A helical minibinder against the toxin RelE, one mutation at a time

The surface this binder covered on RelE, an addiction module toxin from the Bacteroidota/Chlorobiota group, had two neighboring parts. One was a strand and loop near the start of the chain, and the other was a face of the C-terminal helix. Together they offered a mix of rings, nonpolar side chains, and polar and charged groups. All structures and binding effects described here were computed, and none was measured.

Target sequence: MGHGRKPLYFHPSCEKDYKALSDDVQADAGYNLDLVQQGKAPEVSFGPLHSLGSGVMELRLDEDTDTYRVVYVAKFSEAVFVLDAFKKKSPTGSRFPKNITERIRQRYEQARRMNEQLSK

Starting binder, 86 residues: MVTEKELEELKEILRVVAKENAKESKGPNSEVFAKRMAKAAQEKFGLSDNDKEELWFGGSVLYKMGASAEEMIELAARLVKIMLNP

Predicted structure:
């Protein structure tokens, strides 16, 4: 059976942050999230965040000198969930602050349990 | 830990919240009702802020899928049961 296009749901705590990104960053993220909904790889820089949850991924987006992250999980059967969207304070640092990693881990577990409820 | 009677009491509280929300809203109210029901559940059971956020998330997803308020309430009760009877 072929894979359909999964719906996309934002965690409500991050949806405002995503909508506050510039139009160009939102367009880049949206295009790539649409590819992910189709089961395709993003065309922008991306990679796993294994320590935050199995299948947690980040899109790495740039605009001028600013760098942005959109964190999602796409391995779940029922939907792609966007867990966070933020501007990095240090474009060269590889680690996120602990408060950001803790909230992503919590939202990942919420999404995992939600996916179980959606799959019945 | 949580009984079926307590879960039915929760659902009745949330139906009251849904009716109040419907009176106060004339437009989209998915995050408003989802957030209000999560807060009411937190108050009834003393849930953590993380558990409240999970109820809010679940309600928001269901609203965006086109679920009824009753379906959102049923999900909230199922999640609370999981949270309190692990």
């Amino acid at each position: 059976m072929g894979h359909g296009r999964k719906p996309l749901y934002f965690h409500p705590s991050c949806e405002k942050d995503y909508k506050a990104l510039s139009d160009d960053v939102q367009a880049d993220a949206g295009y790539n999230l649409d590819l992910v909904q189709q089961g395709k790889a993003p065309e922008v820089s991306f990679g796993p965040l294994h320590s935050l949850g199995s299948g947690v991924m980040e899109l790495r987006l740039d605009e001028d000198t600013d760098t942005y992250r959109v964190v999602y999980v796409a391995k779940f059967s029922e939907a792609v969930f966007v867990l966070d969207a933020f501007k990095k304070k240090s474009p060269t640092g590889s680690r996120f602050p602990k408060n950001i990693t803790e909230r992503i881990r919590q939202r990942y577990e919420q999404a995992r349990r939600m996916n179980e409820q959606l799959s019945k | 830990m949580v009984t079926e009677k307590e879960l039915e009491e929760l659902k009745e509280i949330l139906r009251v919240v849904a009716k109040e929300n419907a009176k106060e809203s004339k437009g989209p109210n998915s995050e408003v009702f989802a957030k209000r029901m999560a807060k009411a559940a937190q108050e009834k059971f003393g849930l953590s802020d993380n558990d409240k956020e999970e109820l809010w998330f679940g309600g928001s997803v269901l609203y965006k899928m086109g679920a009824s308020a009753e379906e959102m309430i049923e999900l909230a009760a199922r999640l609370v049961k999981i949270m309190l009877n692990p």

In the starting model, the binder's third helix ran across both parts of the site, while its fourth helix met the target near Met114 and Gln117. Each variant carried a mutation in the binder and was compared with the parent sequence, meaning the best design up to that point.

The p.Glu54Asp mutation gave a large predicted loss. Glu54, in the third helix, had rested against the target's Gln110 and Arg113 and formed a salt bridge with the arginine. With aspartate, no binding arrangement could be modelled with confidence. Aspartate keeps the charge but is one methylene shorter, which suggests that reach mattered here.

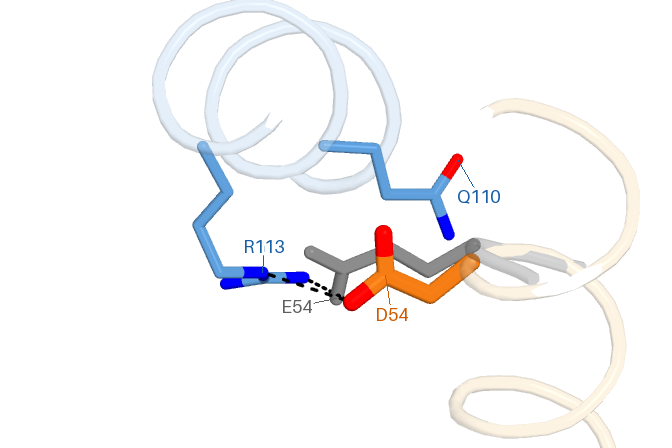
The p.Glu54Asp site with target Gln110 and Arg113, showing the old side chain in gray, the new one in orange and target residues in blue. Dashes in these pictures mark polar contacts in a single prediction; a bond that most other predictions lack is treated as absent in the text.

With p.Phe57Ser, the binder was expected to be much weaker. One turn along the same helix, Phe57 had sat among the target's His11, Pro12, Phe81, Gln110 and Ala111, bridging the loop and the C-terminal helix. The serine variant had no reliable placement, probably because so small and polar a side chain left that space unfilled.

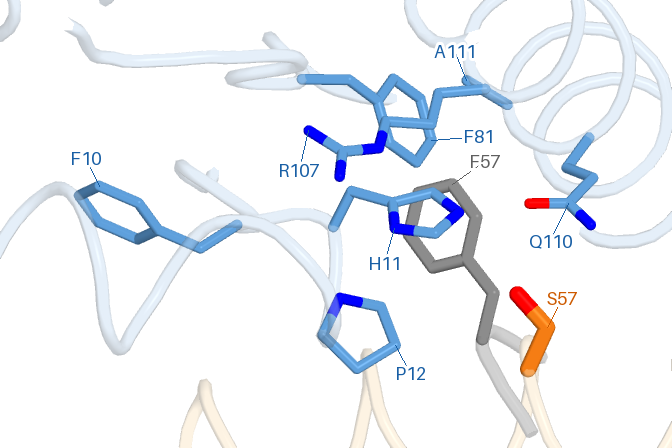
The p.Phe57Ser site with target residues including His11, Pro12 and Phe81.

The calculation strongly disfavored p.Glu54Arg. It put a positive charge where glutamate had paired with the target's Arg113, and the binder's position became uncertain. Exchanging attraction for repulsion is the likely explanation.

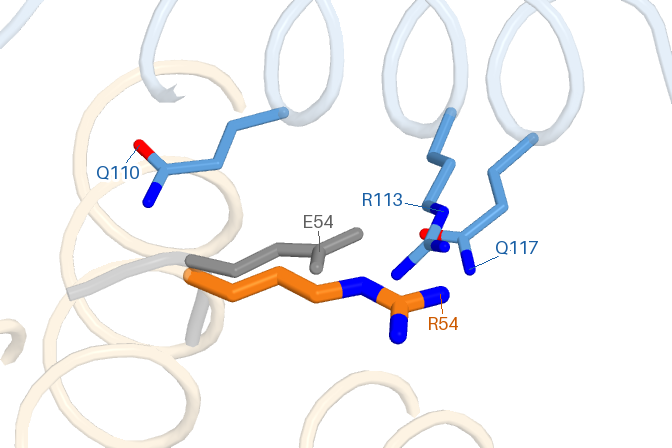
The p.Glu54Arg site with target Gln110, Arg113 and Gln117.

For p.Gly58Ile, predicted binding was essentially unchanged. Gly58, in the third helix, had only grazed the target's Met114. Isoleucine leaned on Met114 and Gln117, and the binder's Phe57 also gained contact with Met114. There seemed to be room for a nonpolar side chain, but the added contact brought no clear benefit, and the mutation was not kept.

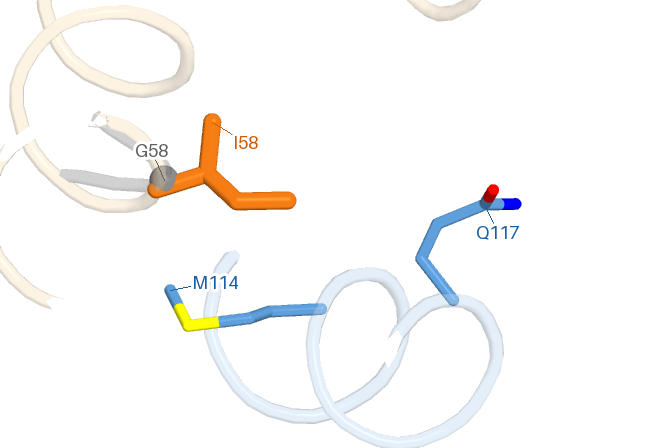
The p.Gly58Ile site with target Met114 and Gln117.

The p.Phe57Glu mutation was predicted to destabilize the complex severely, and it yielded no trustworthy arrangement. A carboxylate is costly to remove from water, so it was presumably a poor substitute for a ring nestled against the target's Pro12, Phe81 and Ala111.

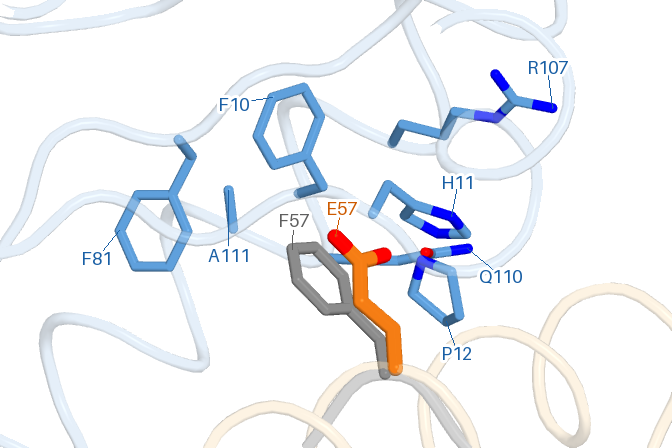
The p.Phe57Glu variant laid onto the parent's pose, with target residues including Pro12, Phe81 and Ala111.

With p.Trp56Thr, the modelled interface deteriorated. The broad ring of Trp56, in the third helix, had covered Pro12 and Ser13 in the target's loop. Threonine hardly reached Pro12, and the binder's Ser60 lost its contact with that proline too. Aromatic rings stack well on proline, and a short side chain apparently could not replace that cover.

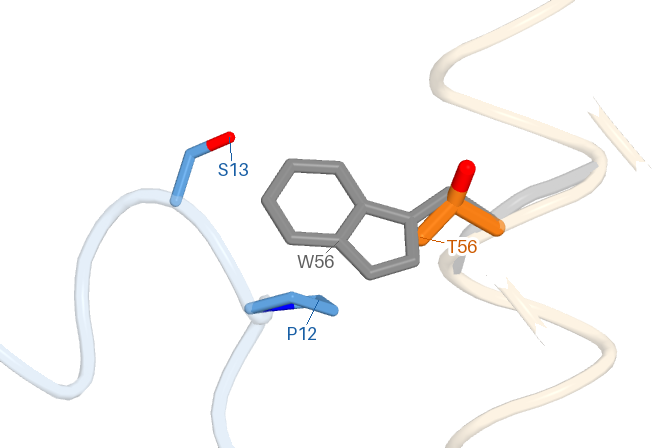
The p.Trp56Thr site with target Pro12 and Ser13.

The p.Leu79Phe variant was expected to be a weaker binder. Leu79, in the fourth helix, had only brushed the target's Met114 and Gln117, and phenylalanine made no lasting contact with the target. So small a change in contacts does not readily explain the result, although the ring may have fitted poorly within the binder.

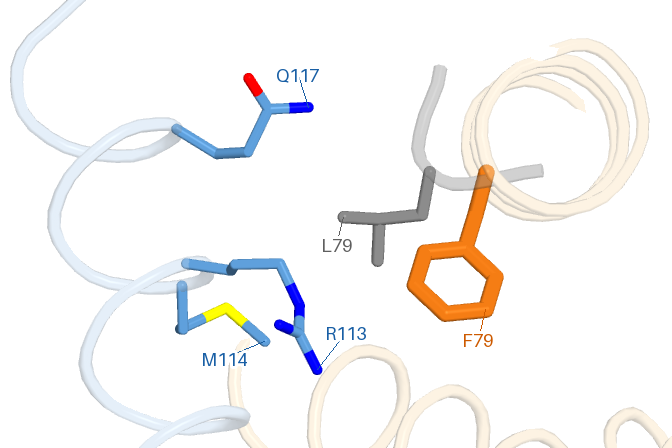
The p.Leu79Phe site with target Arg113, Met114 and Gln117.

A predicted loss came with p.Leu75Ser. Leu75, also in the fourth helix, had lain against the target's Met114 and Gln117, whereas serine held no steady contact. Leucine's nonpolar branch is a natural partner for methionine, and serine was probably too short and polar to serve.

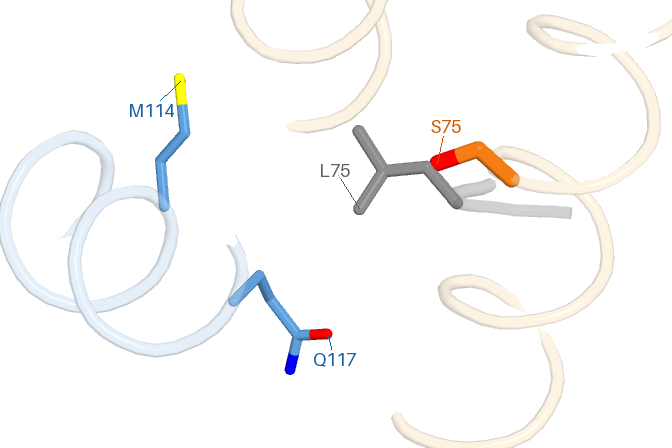
The p.Leu75Ser site with target Met114 and Gln117.

The p.Phe57Asn mutation was heavily disfavored by the calculation, which could not settle on a convincing complex. Asparagine is uncharged and larger than serine, but it still lacks the broad nonpolar face that phenylalanine had set between the target's loop and helix. Avoiding charge at this position was apparently not enough.

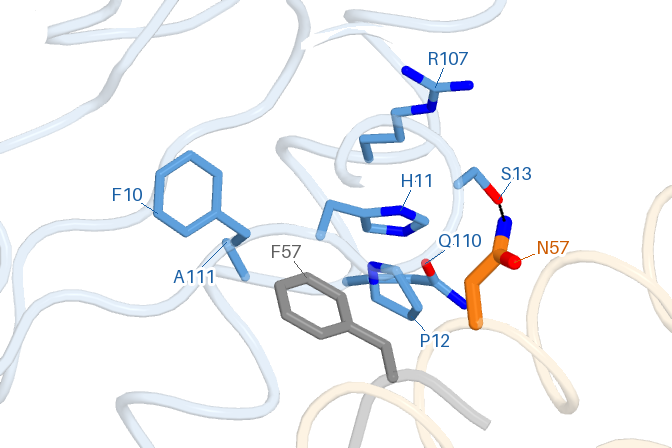
The p.Phe57Asn site with target residues including His11, Pro12 and Gln110.

Introducing p.Arg78Leu was predicted to destabilize the complex. From the fourth helix, Arg78 had hydrogen bonded to the target's Gln117. Leucine, whose side chain cannot form such a bond, scarcely met it. The hydrogen bond from the binder's Glu53 to the target's Gln110 also disappeared, so the cost may have extended beyond the mutated position.

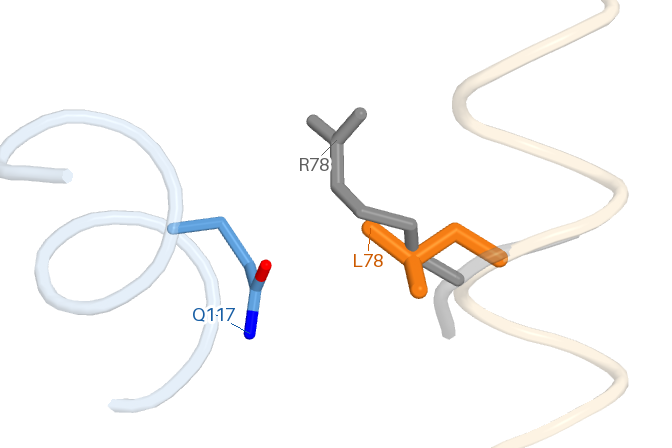
The p.Arg78Leu site with target Gln117.

The modelled interface deteriorated with p.Gly58Asn. Unlike glycine, asparagine pressed against the target's Met114, and the binder's Phe57 again picked up contact with that residue. Since isoleucine had been tolerated here, size alone was an unlikely cause. A polar amide beside a nonpolar methionine may have cost more than the contact returned.

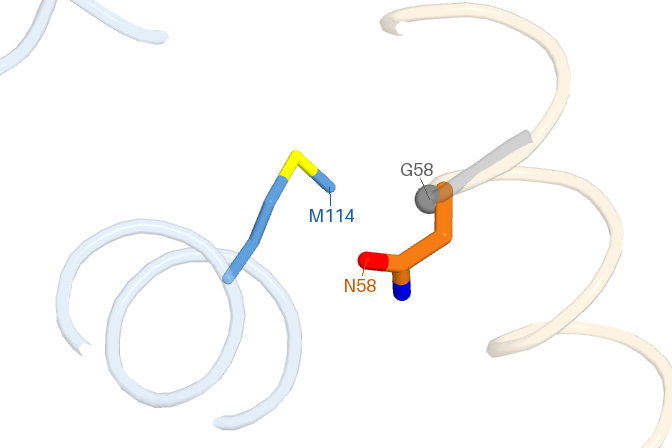
The p.Gly58Asn site with target Met114.

The p.Met65Arg variant was expected to be a stronger binder. Met65, toward the end of the third helix, had packed against the target's Tyr9 and Leu118. Arginine preserved that packing and added a hydrogen bond to Tyr9, while the binder's Val61 gained contact with Leu118. Arginine's hydrocarbon stem can stand in for methionine while its tip donates hydrogen bonds, which plausibly suited this spot. The variant became the parent sequence.

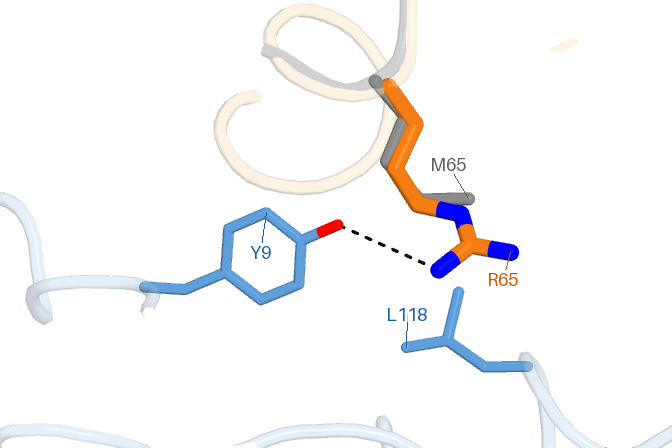
The p.Met65Arg site with target Tyr9 and Leu118.

On that background, p.Val61Pro produced a large predicted loss. Valine had fitted against the target's Tyr9, Met114 and Leu118, but the proline variant could not be placed reliably. Proline lacks the backbone hydrogen that a helix needs, so it may have distorted the binder's main contact helix as well as removing valine's packing.

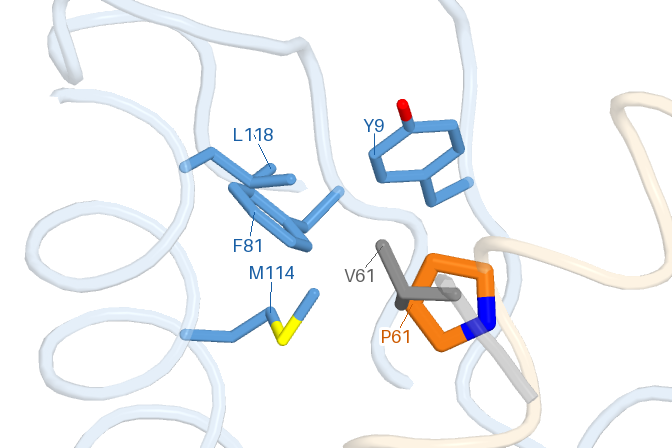
The p.Val61Pro site with target Tyr9, Phe81, Met114 and Leu118.

The calculation favored p.Lys23Asp. Position 23 lay in the binder's first helix, and neither lysine nor aspartate made steady contact with the target, so the contacts do not explain the predicted gain. An effect on the binder's fold or overall charge was possible but untested. The mutation joined p.Met65Arg in the parent sequence.

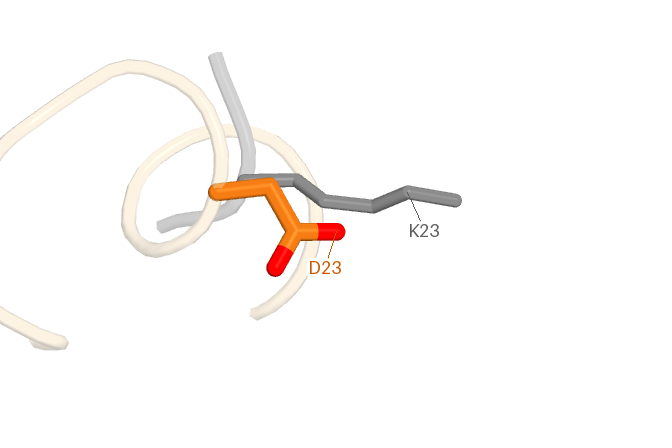
The p.Lys23Asp site, with no target residue close enough to be drawn.

The p.Glu54Leu mutation was predicted to destabilize the complex. Leucine still lay against the target's Gln110 and Arg113, but the salt bridge was gone. The binder's Asn50 lost its packing on the target's Gln106, and its Val61 and Leu62 slipped off Met114, although its Leu79 gained contact with Gln117. The predicted cost was milder than those seen earlier for aspartate and arginine. Perhaps leucine preserved some packing without adding a misplaced charge, while only glutamate offered both reach and a suitable charge.

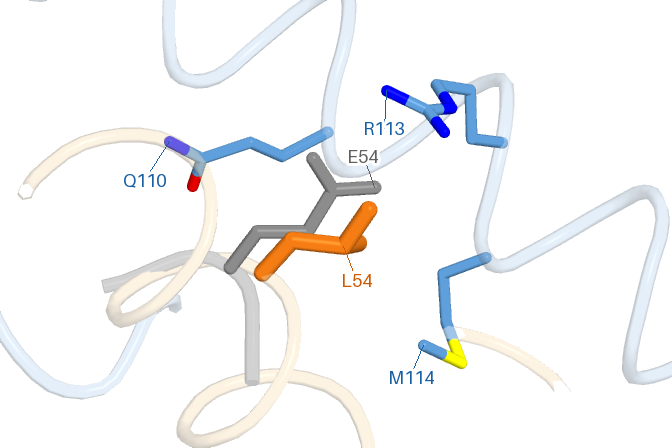
The p.Glu54Leu site with target Gln110, Arg113 and Met114.

With p.Phe57His, the modelled interface deteriorated sharply. Histidine kept contact with the target's His11, Pro12, Gln110 and Ala111 and hydrogen bonded to Gln110, but it no longer packed against Phe81. The binder's Asn50 and Glu53 lost their hydrogen bonds to Gln110. Glu53 also let go of the target's Ser13, instead forming a hydrogen bond to His11 and a salt bridge with Arg107. The new polar contacts did not appear to compensate. Together with serine, glutamate and asparagine, histidine pointed to a need for a large nonpolar side chain here.

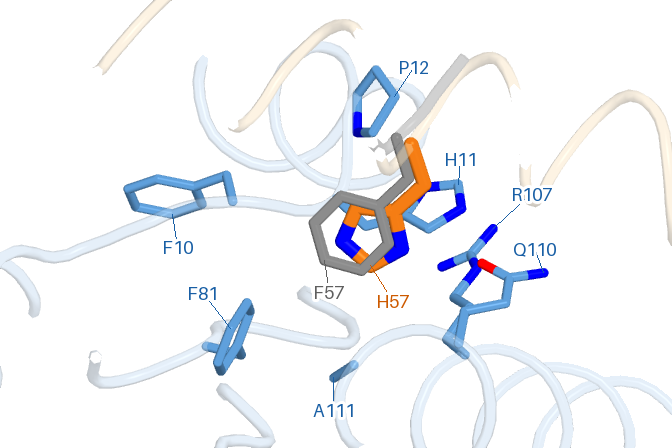
The p.Phe57His site with target residues including His11, Phe81 and Gln110.

The p.Leu62Glu variant was disfavored by the calculation. In the parent, Leu62 of the third helix had rested on the target's Met114, whereas glutamate only skimmed Met114 and Leu118. The binder's Arg65 also lost its hydrogen bond to the target's Tyr9, and its Asn50 lost contact with Gln106. A charge was probably unwelcome beside this nonpolar patch.

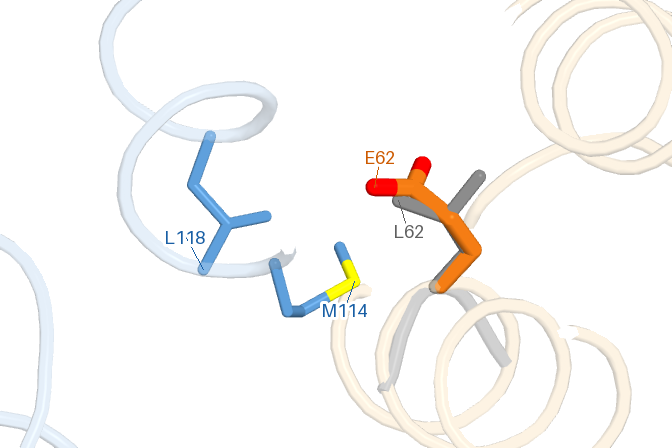
The p.Leu62Glu site with target Met114 and Leu118.

The best design overall was p.Lys23Asp/p.Met65Arg. It was expected to be a much stronger binder than the starting design, and its interface was modelled with confidence.

Final binder: MVTEKELEELKEILRVVAKENADESKGPNSEVFAKRMAKAAQEKFGLSDNDKEELWFGGSVLYKRGASAEEMIELAARLVKIMLNP

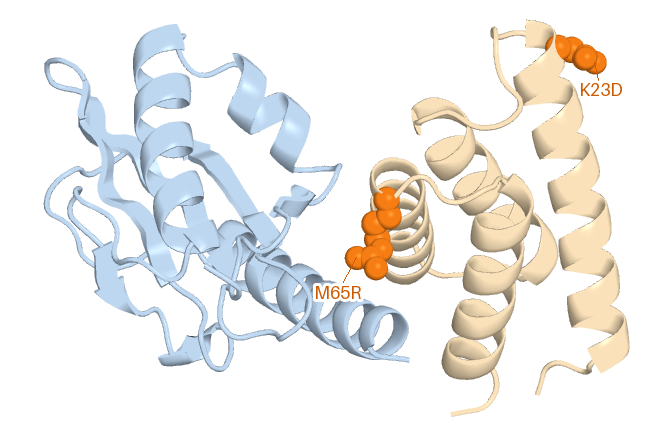
The whole final complex, with the target in pale blue, the binder in pale orange and the side chains that differ from the start as orange spheres.

For this target, the predictions favored an unbroken third helix with phenylalanine at binder position 57, filling the space among the target's His11, Pro12, Phe81, Gln110 and Ala111. They favored glutamate at 54 to reach Arg113 and a broad ring at 56 to cover Pro12. Around the target's Met114 and Leu118, the preferred binder side chains were nonpolar: Val61, Leu62 and Leu75. Arginine was favored at 65 and 78, where it could hydrogen bond to the target's Tyr9 and Gln117, respectively. Away from the interface, aspartate was preferred to lysine at 23 for reasons that remained unclear.

The calculations argued against polar replacements at binder position 57, a shortened, neutral or positive side chain at 54, and proline at 61. They also disfavored trimming Trp56, enlarging Leu79, and placing polar groups at 58, 62 or 75 beside the target's Met114.